# Side-chain replacements in a minibinder against a Hyphomicrobiales methyltransferase family protein

Target sequence: MDKLNKKGLGKALGAVEISTSGVEAIKVRKIANQASLDIFDGYHIPHPDKSFDLGLAIHVVEHVEHERMFLMEAARVCKKLYIEVPLEHTRNLERAIRMSGPYGHINFYTPLTFENLLKTSGLKVERQMTFAHDLAYEQHLAGQSKGWVKYKLRTEFLRFAPKTAVRTMSYMAGALCSTR

Starting binder sequence: MPDIEIYRIGENSPVVFLNLKSMELLKEGDPEIEELLEEVLGDFKFKRTREIIREVVLEVIEELE

Modelled complex:
Amino acid sequence: MDKLNKKGLGKALGAVEISTSGVEAIKVRKIANQASLDIFDGYHIPHPDKSFDLGLAIHVVEHVEHERMFLMEAARVCKKLYIEVPLEHTRNLERAIRMSGPYGHINFYTPLTFENLLKTSGLKVERQMTFAHDLAYEQHLAGQSKGWVKYKLRTEFLRFAPKTAVRTMSYMAGALCSTR
Amino acid sequence: MPDIEIYRIGENSPVVFLNLKSMELLKEGDPEIEELLEEVLGDFKFKRTREIIREVVLEVIEELE
Repeated sequence: MDKLNKKGLGKALGAVEISTSGVEAIKVRKIANQASLDIFDGYHIPHPDKSFDLGLAIHVVEHVEHERMFLMEAARVCKKLYIEVPLEHTRNLERAIRMSGPYGHINFYTPLTFENLLKTSGLKVERQMTFAHDLAYEQHLAGQSKGWVKYKLRTEFLRFAPKTAVRTMSYMAGALCSTR
Repeated sequence: MPDIEIYRIGENSPVVFLNLKSMELLKEGDPEIEELLEEVLGDFKFKRTREIIREVVLEVIEELE
């Protein structure tokens, strides 16, 4: 496997490298008896119902062609799911589409459309949260001073007027769901 | 049955499935939970997300008892 591809695919290639590395395998074995990596189409997981205690889908669903099929299969194999997506369906949606095209975002959510997707996919939403990008993220985009100001404005806007904030700016949503 | 199973949908971020019961993790701020998060998230840059996932993992571990 090309080492450059490991960072380009992020978490998946990092996990594969760890499962094949002698030094990193020691840490994995202490925490987990076994780790594996599979490539799938997103709609069939070769495990029985409720085989896993927790599933994590972090910035995944915005790329998936058949959201409900993916979520229903994840719900079949897991007892609980944590799902996190960007909230890109704002009054600036056209800009979000242009900016996220290179990253393959095909699904764009508000807090309400995200919640509705989850509830219609066989999930019970135990809690849903909306939050701003981290300070470091804003500083990476706009520089240290402007990033700090932007971060403070976005976090205070969300705190003061959350419904208006999510219509105006892009935040993130996370949801912890049970699968019955 | 693997403790951690990772699936990739195309070139996108992975989906991670955890069998926390079989890992026998300690509940009270076990440093092995931080090692798990590092293995699962790698160099994922969203600190708030990592904090949320830590809390979710701990909550699920508690519910397994």

The target, a methyltransferase family protein from Hyphomicrobiales, offered the 65-residue binder a site built largely of strands. The binder's second strand paired with target D53, L54 and L56, its N-terminus lay against target H47 and F52, and its third helix crossed target Y82, M129 and F131. All structures and binding effects described here, however plausible, were computed rather than measured. Each trial was compared with the parent sequence, the best design at that point.

## The paired strands and nearby loops

Trial 1 made the replacements I9F/E35Y. Binder I9, in a loop, had rested on target F40 and F70, and E35, in the second helix, on target I31. Against the parent sequence, the variant was predicted to be worse. The phenylalanine added target V60, while the tyrosine lay against target K3 and K7 instead of I31. The bulkier rings may have disturbed the fit, but their effects could not be separated.

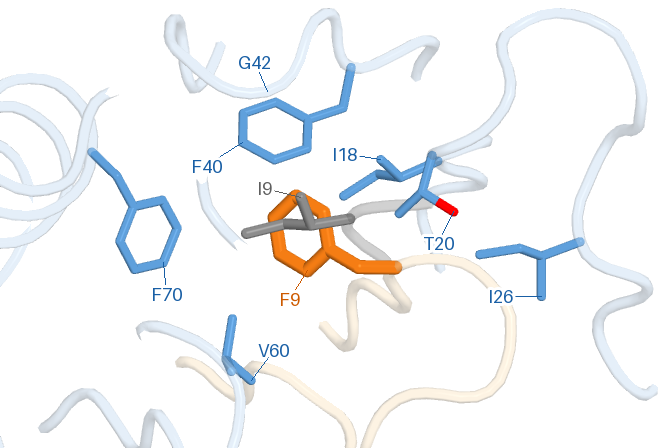
I9F near target F40, V60 and F70, with the old binder laid onto the new pose, the old side chain gray, the new one orange and target residues blue. These views use one predicted model apiece and draw its polar contacts as dashes; some don't hold up in repeat predictions, and the text doesn't count them.

Trial 2 tested V16I in the second strand, where valine had touched target L56 and shared a backbone hydrogen bond with it. The modelled interaction was essentially unaffected, and the parent sequence stayed. Isoleucine kept both contacts, as might be expected of another β-branched residue suited to a strand.

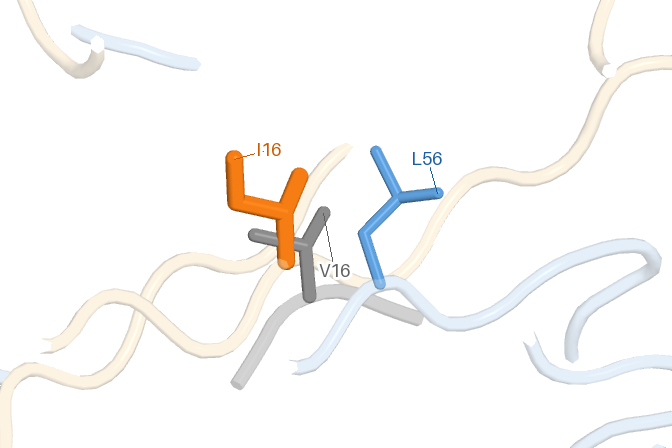
V16I beside target L56.

Trial 3 introduced K45E at a loop lysine that had only grazed target D134. Following this replacement, the binder was expected to bind more weakly. Glutamate made only marginal contact with target D134 and A136, and its negative charge was probably unwelcome near the aspartate.

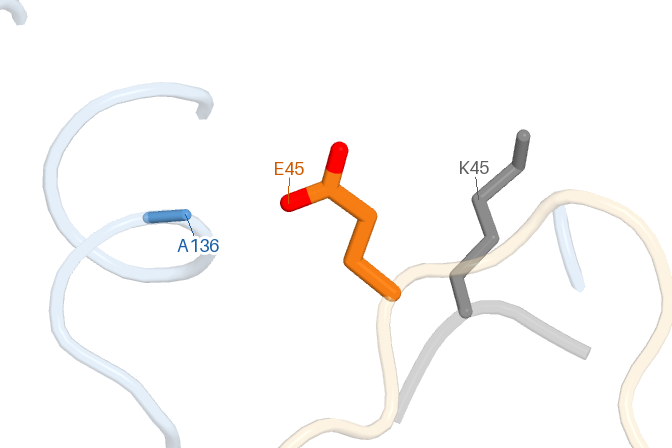
K45E beside target A136.

Trial 4 combined V16I/K45R, changing the valine on target L56 and the lysine near target D134. The prediction was better than for the parent sequence, and both replacements were carried forward. Isoleucine retained its contacts, while arginine reached target Y137, whose ring could suit a flat guanidinium group. Since V16I alone had been neutral, arginine was the likelier source of the gain, although a joint effect remained possible.

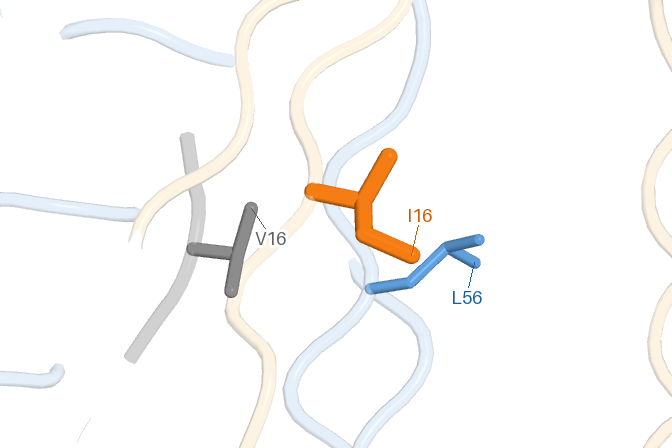
V16I, as modelled in trial 4, beside target L56.

## The third helix and the end of the second strand

Trial 5 shortened an acidic side chain in the third helix with E59D. Glutamate had formed a salt bridge with target R127 while lying near the like charge of target E126. The computed interaction hardly changed, and the replacement was not kept. Aspartate preserved the bridge and no longer lay close to E126, which suggested that this repulsion had cost little.

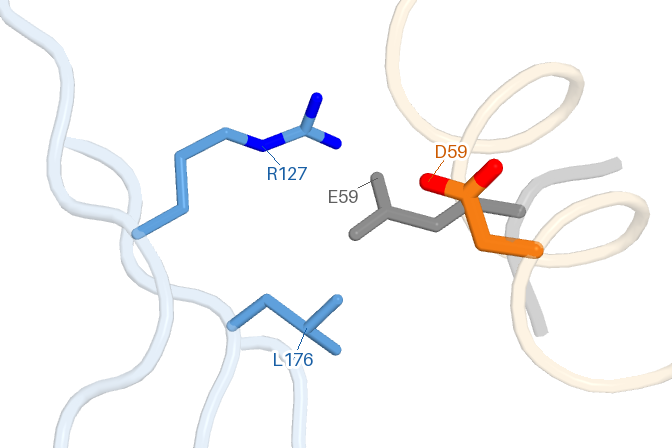
E59D with target R127 and L176.

Trial 6 altered the same helix with T49N/L64V. Threonine had contacted target I58 and hydrogen-bonded to target E84, and leucine had touched target D53. With these changes, predicted binding weakened. Valine still met D53, but asparagine lost both of threonine's partners and merely brushed target F131, A132 and D134. Losing that combined polar and nonpolar fit was a plausible cause, though neither replacement was tested alone.

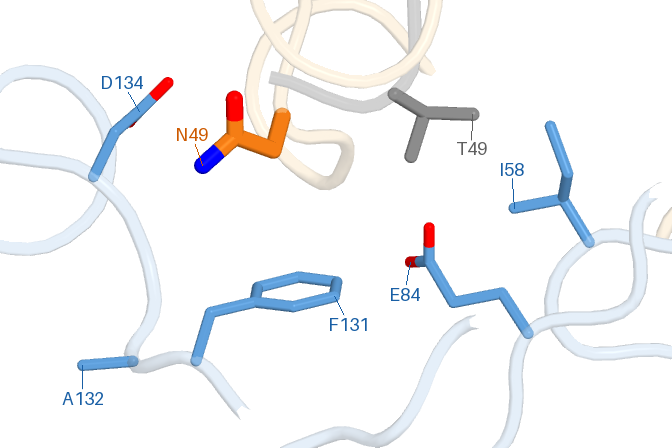
T49N with target I58, E84, F131, A132 and D134.

Trial 7 placed N19K in the loop after the second strand, where asparagine had lightly touched target S51, F52 and D53. The variant was computed to be worse than the parent sequence. Lysine settled against target F52, but the binder shifted, parting its M1 from target S51 and its P14 from target I58. Such losses may have outweighed the new contact.

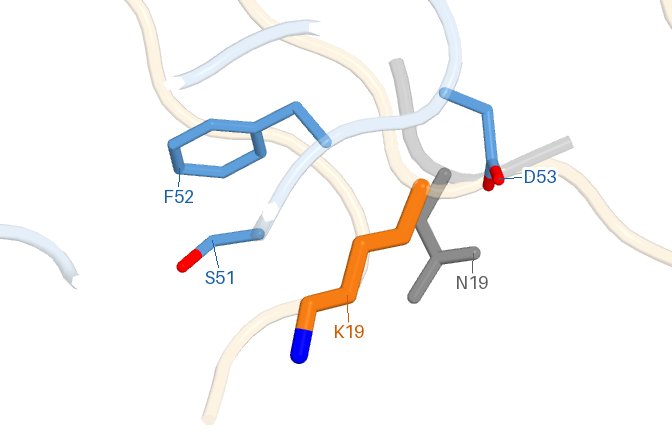
N19K with target S51, F52 and D53.

Trial 8 made R48N near the start of the third helix, where arginine had leaned on target F131. The predicted interaction benefited, and this variant became the parent sequence. Asparagine kept F131, added target D134 and hydrogen-bonded to the backbone of target A132. A short amide apparently suited this stretch of backbone better than a long, flexible cation. Elsewhere, binder I6 gained a backbone hydrogen bond with target G14.

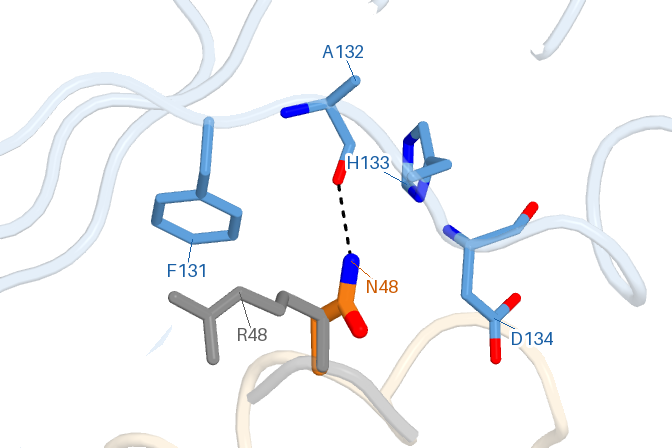
R48N with target F131, A132, H133 and D134.

## The loops and the N-terminus

Trial 9 changed two loops with N12D/F46N. Asparagine had skimmed target I58 and H59, while phenylalanine had rested on I58. Afterwards, the binder was predicted to hold the target more weakly. Aspartate found no stable partner, and the new asparagine left I58 for faint contacts around target F131 to D134 and M172. Lost hydrophobic packing may have contributed, but N12D could not be excluded.

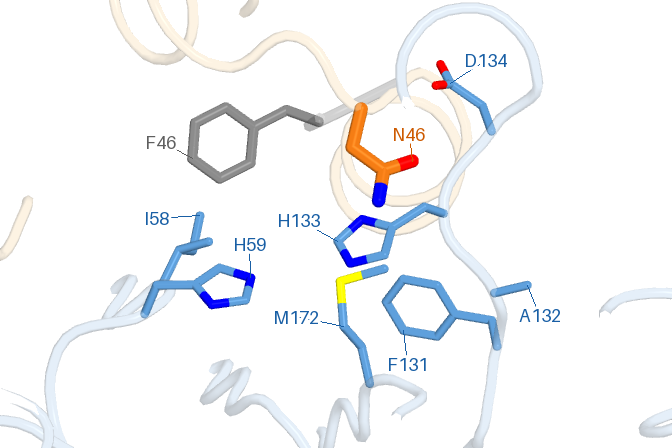
F46N with target I58, H59, F131 to D134 and M172.

Trial 10 introduced M1G/F44M. The terminal methionine had lain against target H47, S51 and F52, and the loop phenylalanine against target Y137 and H140. Relative to the parent sequence, the prediction was far worse. Glycine made no lasting contact, whereas binder M44 kept both partners. This pointed to the missing terminal side chain, although losing the aromatic ring at position 44 may also have mattered.

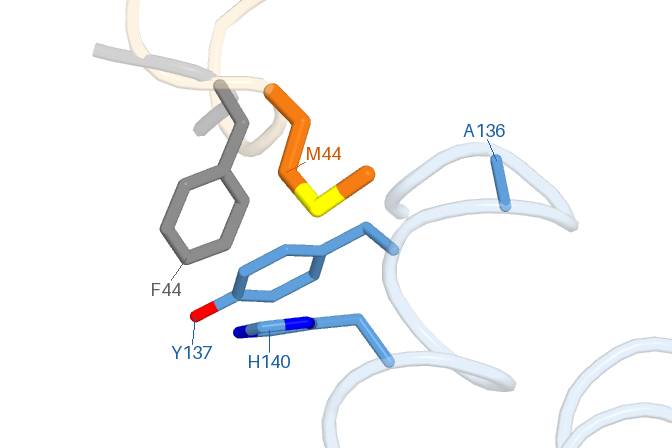
F44M with target A136, Y137 and H140.

Trial 11 paired N19P/F46N, replacing the asparagine bordering target F52 and D53 and the phenylalanine on target I58. The modelled interaction suffered greatly. Proline stayed at the margin, binder N46 again lacked the I58 contact, and binder M1 lost target H47 and F52. A constrained backbone may have compounded the loss of hydrophobic packing.

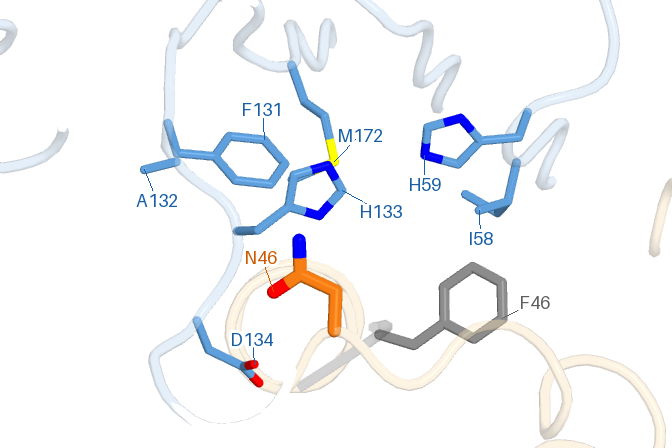
F46N, as modelled in trial 11, with target I58, H59, F131 to D134 and M172.

## The first strand, the third helix and their surroundings

Trial 12 tested R8V/R45K. Binder R8, in the first strand, had touched target L13 and shared a backbone hydrogen bond with target K11, while R45 had lain on target Y137. Following these replacements, expected binding was much weaker. Valine instead paired with the backbone of target D38 and contacted target L4 and L9, and lysine lost Y137. Reversing K45R probably carried a cost, to which the altered strand pairing may have added.

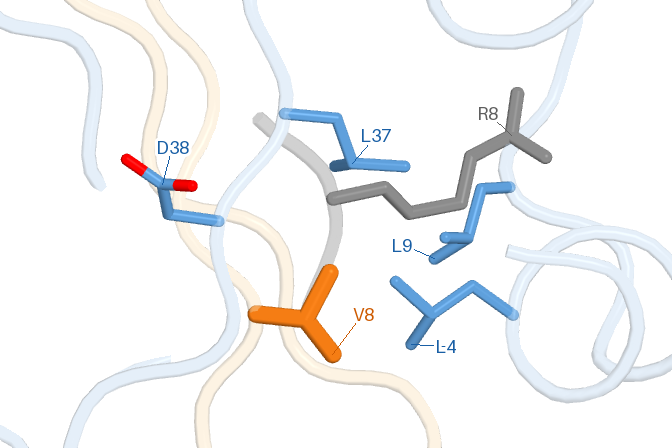
R8V with target L4, L9, L37 and D38, the old binder laid onto the new pose.

Trial 13 made N48L/E59D in the third helix. Asparagine had engaged target F131, D134 and the A132 backbone, and glutamate had engaged target R127 and L176. The variant was predicted to be far worse than the parent sequence. Leucine retained only F131, and aspartate this time had no consistent contact. Because E59D had been neutral earlier, leucine's inability to form a side-chain hydrogen bond was the likelier cause, perhaps aggravated by the lost salt bridge.

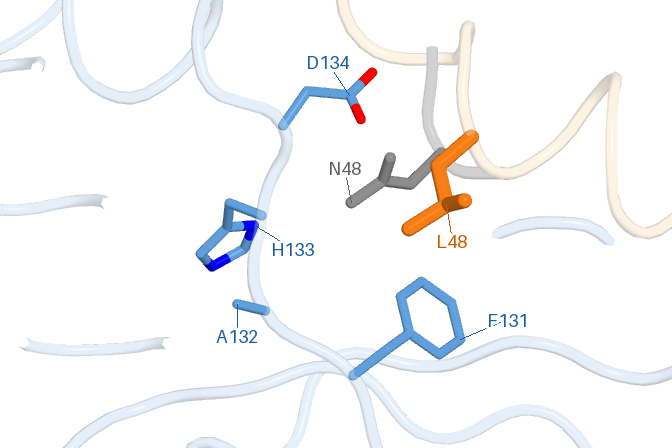
N48L with target F131, A132, H133 and D134.

Trial 14 combined D3N/I52T. The first-strand aspartate had contacted target E17 and hydrogen-bonded to the backbone at target V16 and I18, while the helical isoleucine had sat on target Y82, M129 and F131. The computed interaction suffered. Asparagine held none of the aspartate's contacts, and the smaller, more polar threonine kept only Y82. Either loss could have explained the result.

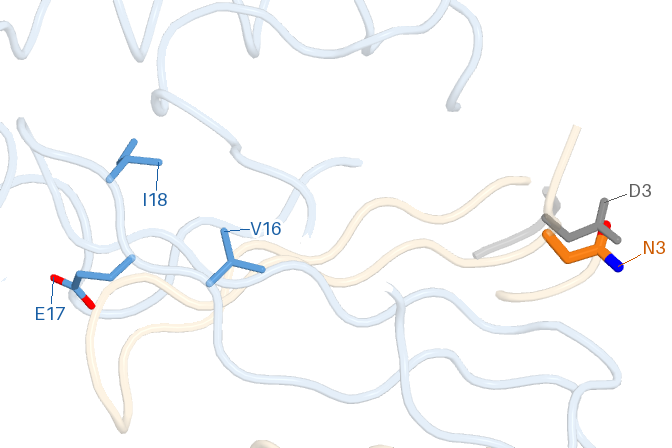
D3N with target V16, E17 and I18.

Trial 15 examined N19P alone, at the loop asparagine on the fringe of target F52 and D53. With proline, the binder was expected to bind more weakly. The local contacts were unchanged and offered no explanation, but binder M1 again lost target H47 and F52. As lysine had also been unfavorable, asparagine may have supported the loop's shape. The larger decline in trial 11 suggested an additional cost from F46N.

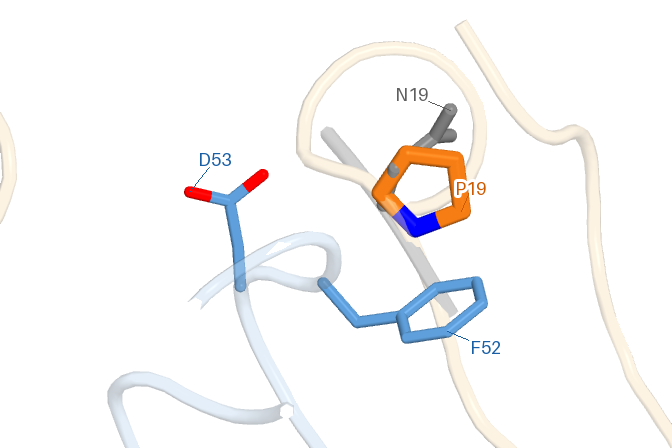
N19P with target F52 and D53.

## The interface as a whole

The best design came from trial 8 and carried V16I/K45R/R48N. It was predicted to be far better than the starting binder, and its interface was modelled with confidence.

Final binder sequence: MPDIEIYRIGENSPVIFLNLKSMELLKEGDPEIEELLEEVLGDFRFKNTREIIREVVLEVIEELE

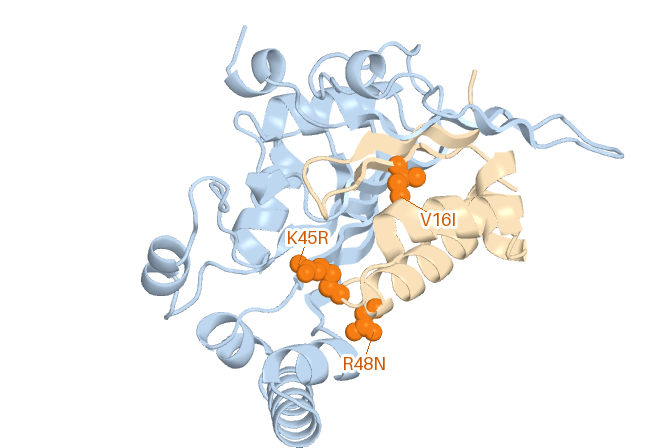
The final complex, with the target pale blue, the binder pale orange and the side chains that differ from the start as orange spheres.

The predictions favored a binder that paired its strands with the target's backbone and covered the neighboring hydrophobic surface. Position 16 accepted valine or isoleucine against target L56, beside the broadly engaged but untested binder F17. Large nonpolar side chains appeared to suit position 1 against target H47 and F52, position 46 against target I58, and position 52 against target Y82, M129 and F131. Among polar residues, the models preferred arginine at 45 for target Y137, asparagine at 48 for the target A132 backbone, and threonine at 49 for target E84.

The predictions disfavored glutamate at binder position 45 and lysine or proline at 19. They also argued against leucine at 48, smaller side chains at the hydrophobic anchors, and the first-strand replacements D3N and R8V. These latter lessons, like that for position 49, were less certain because they rested on paired replacements.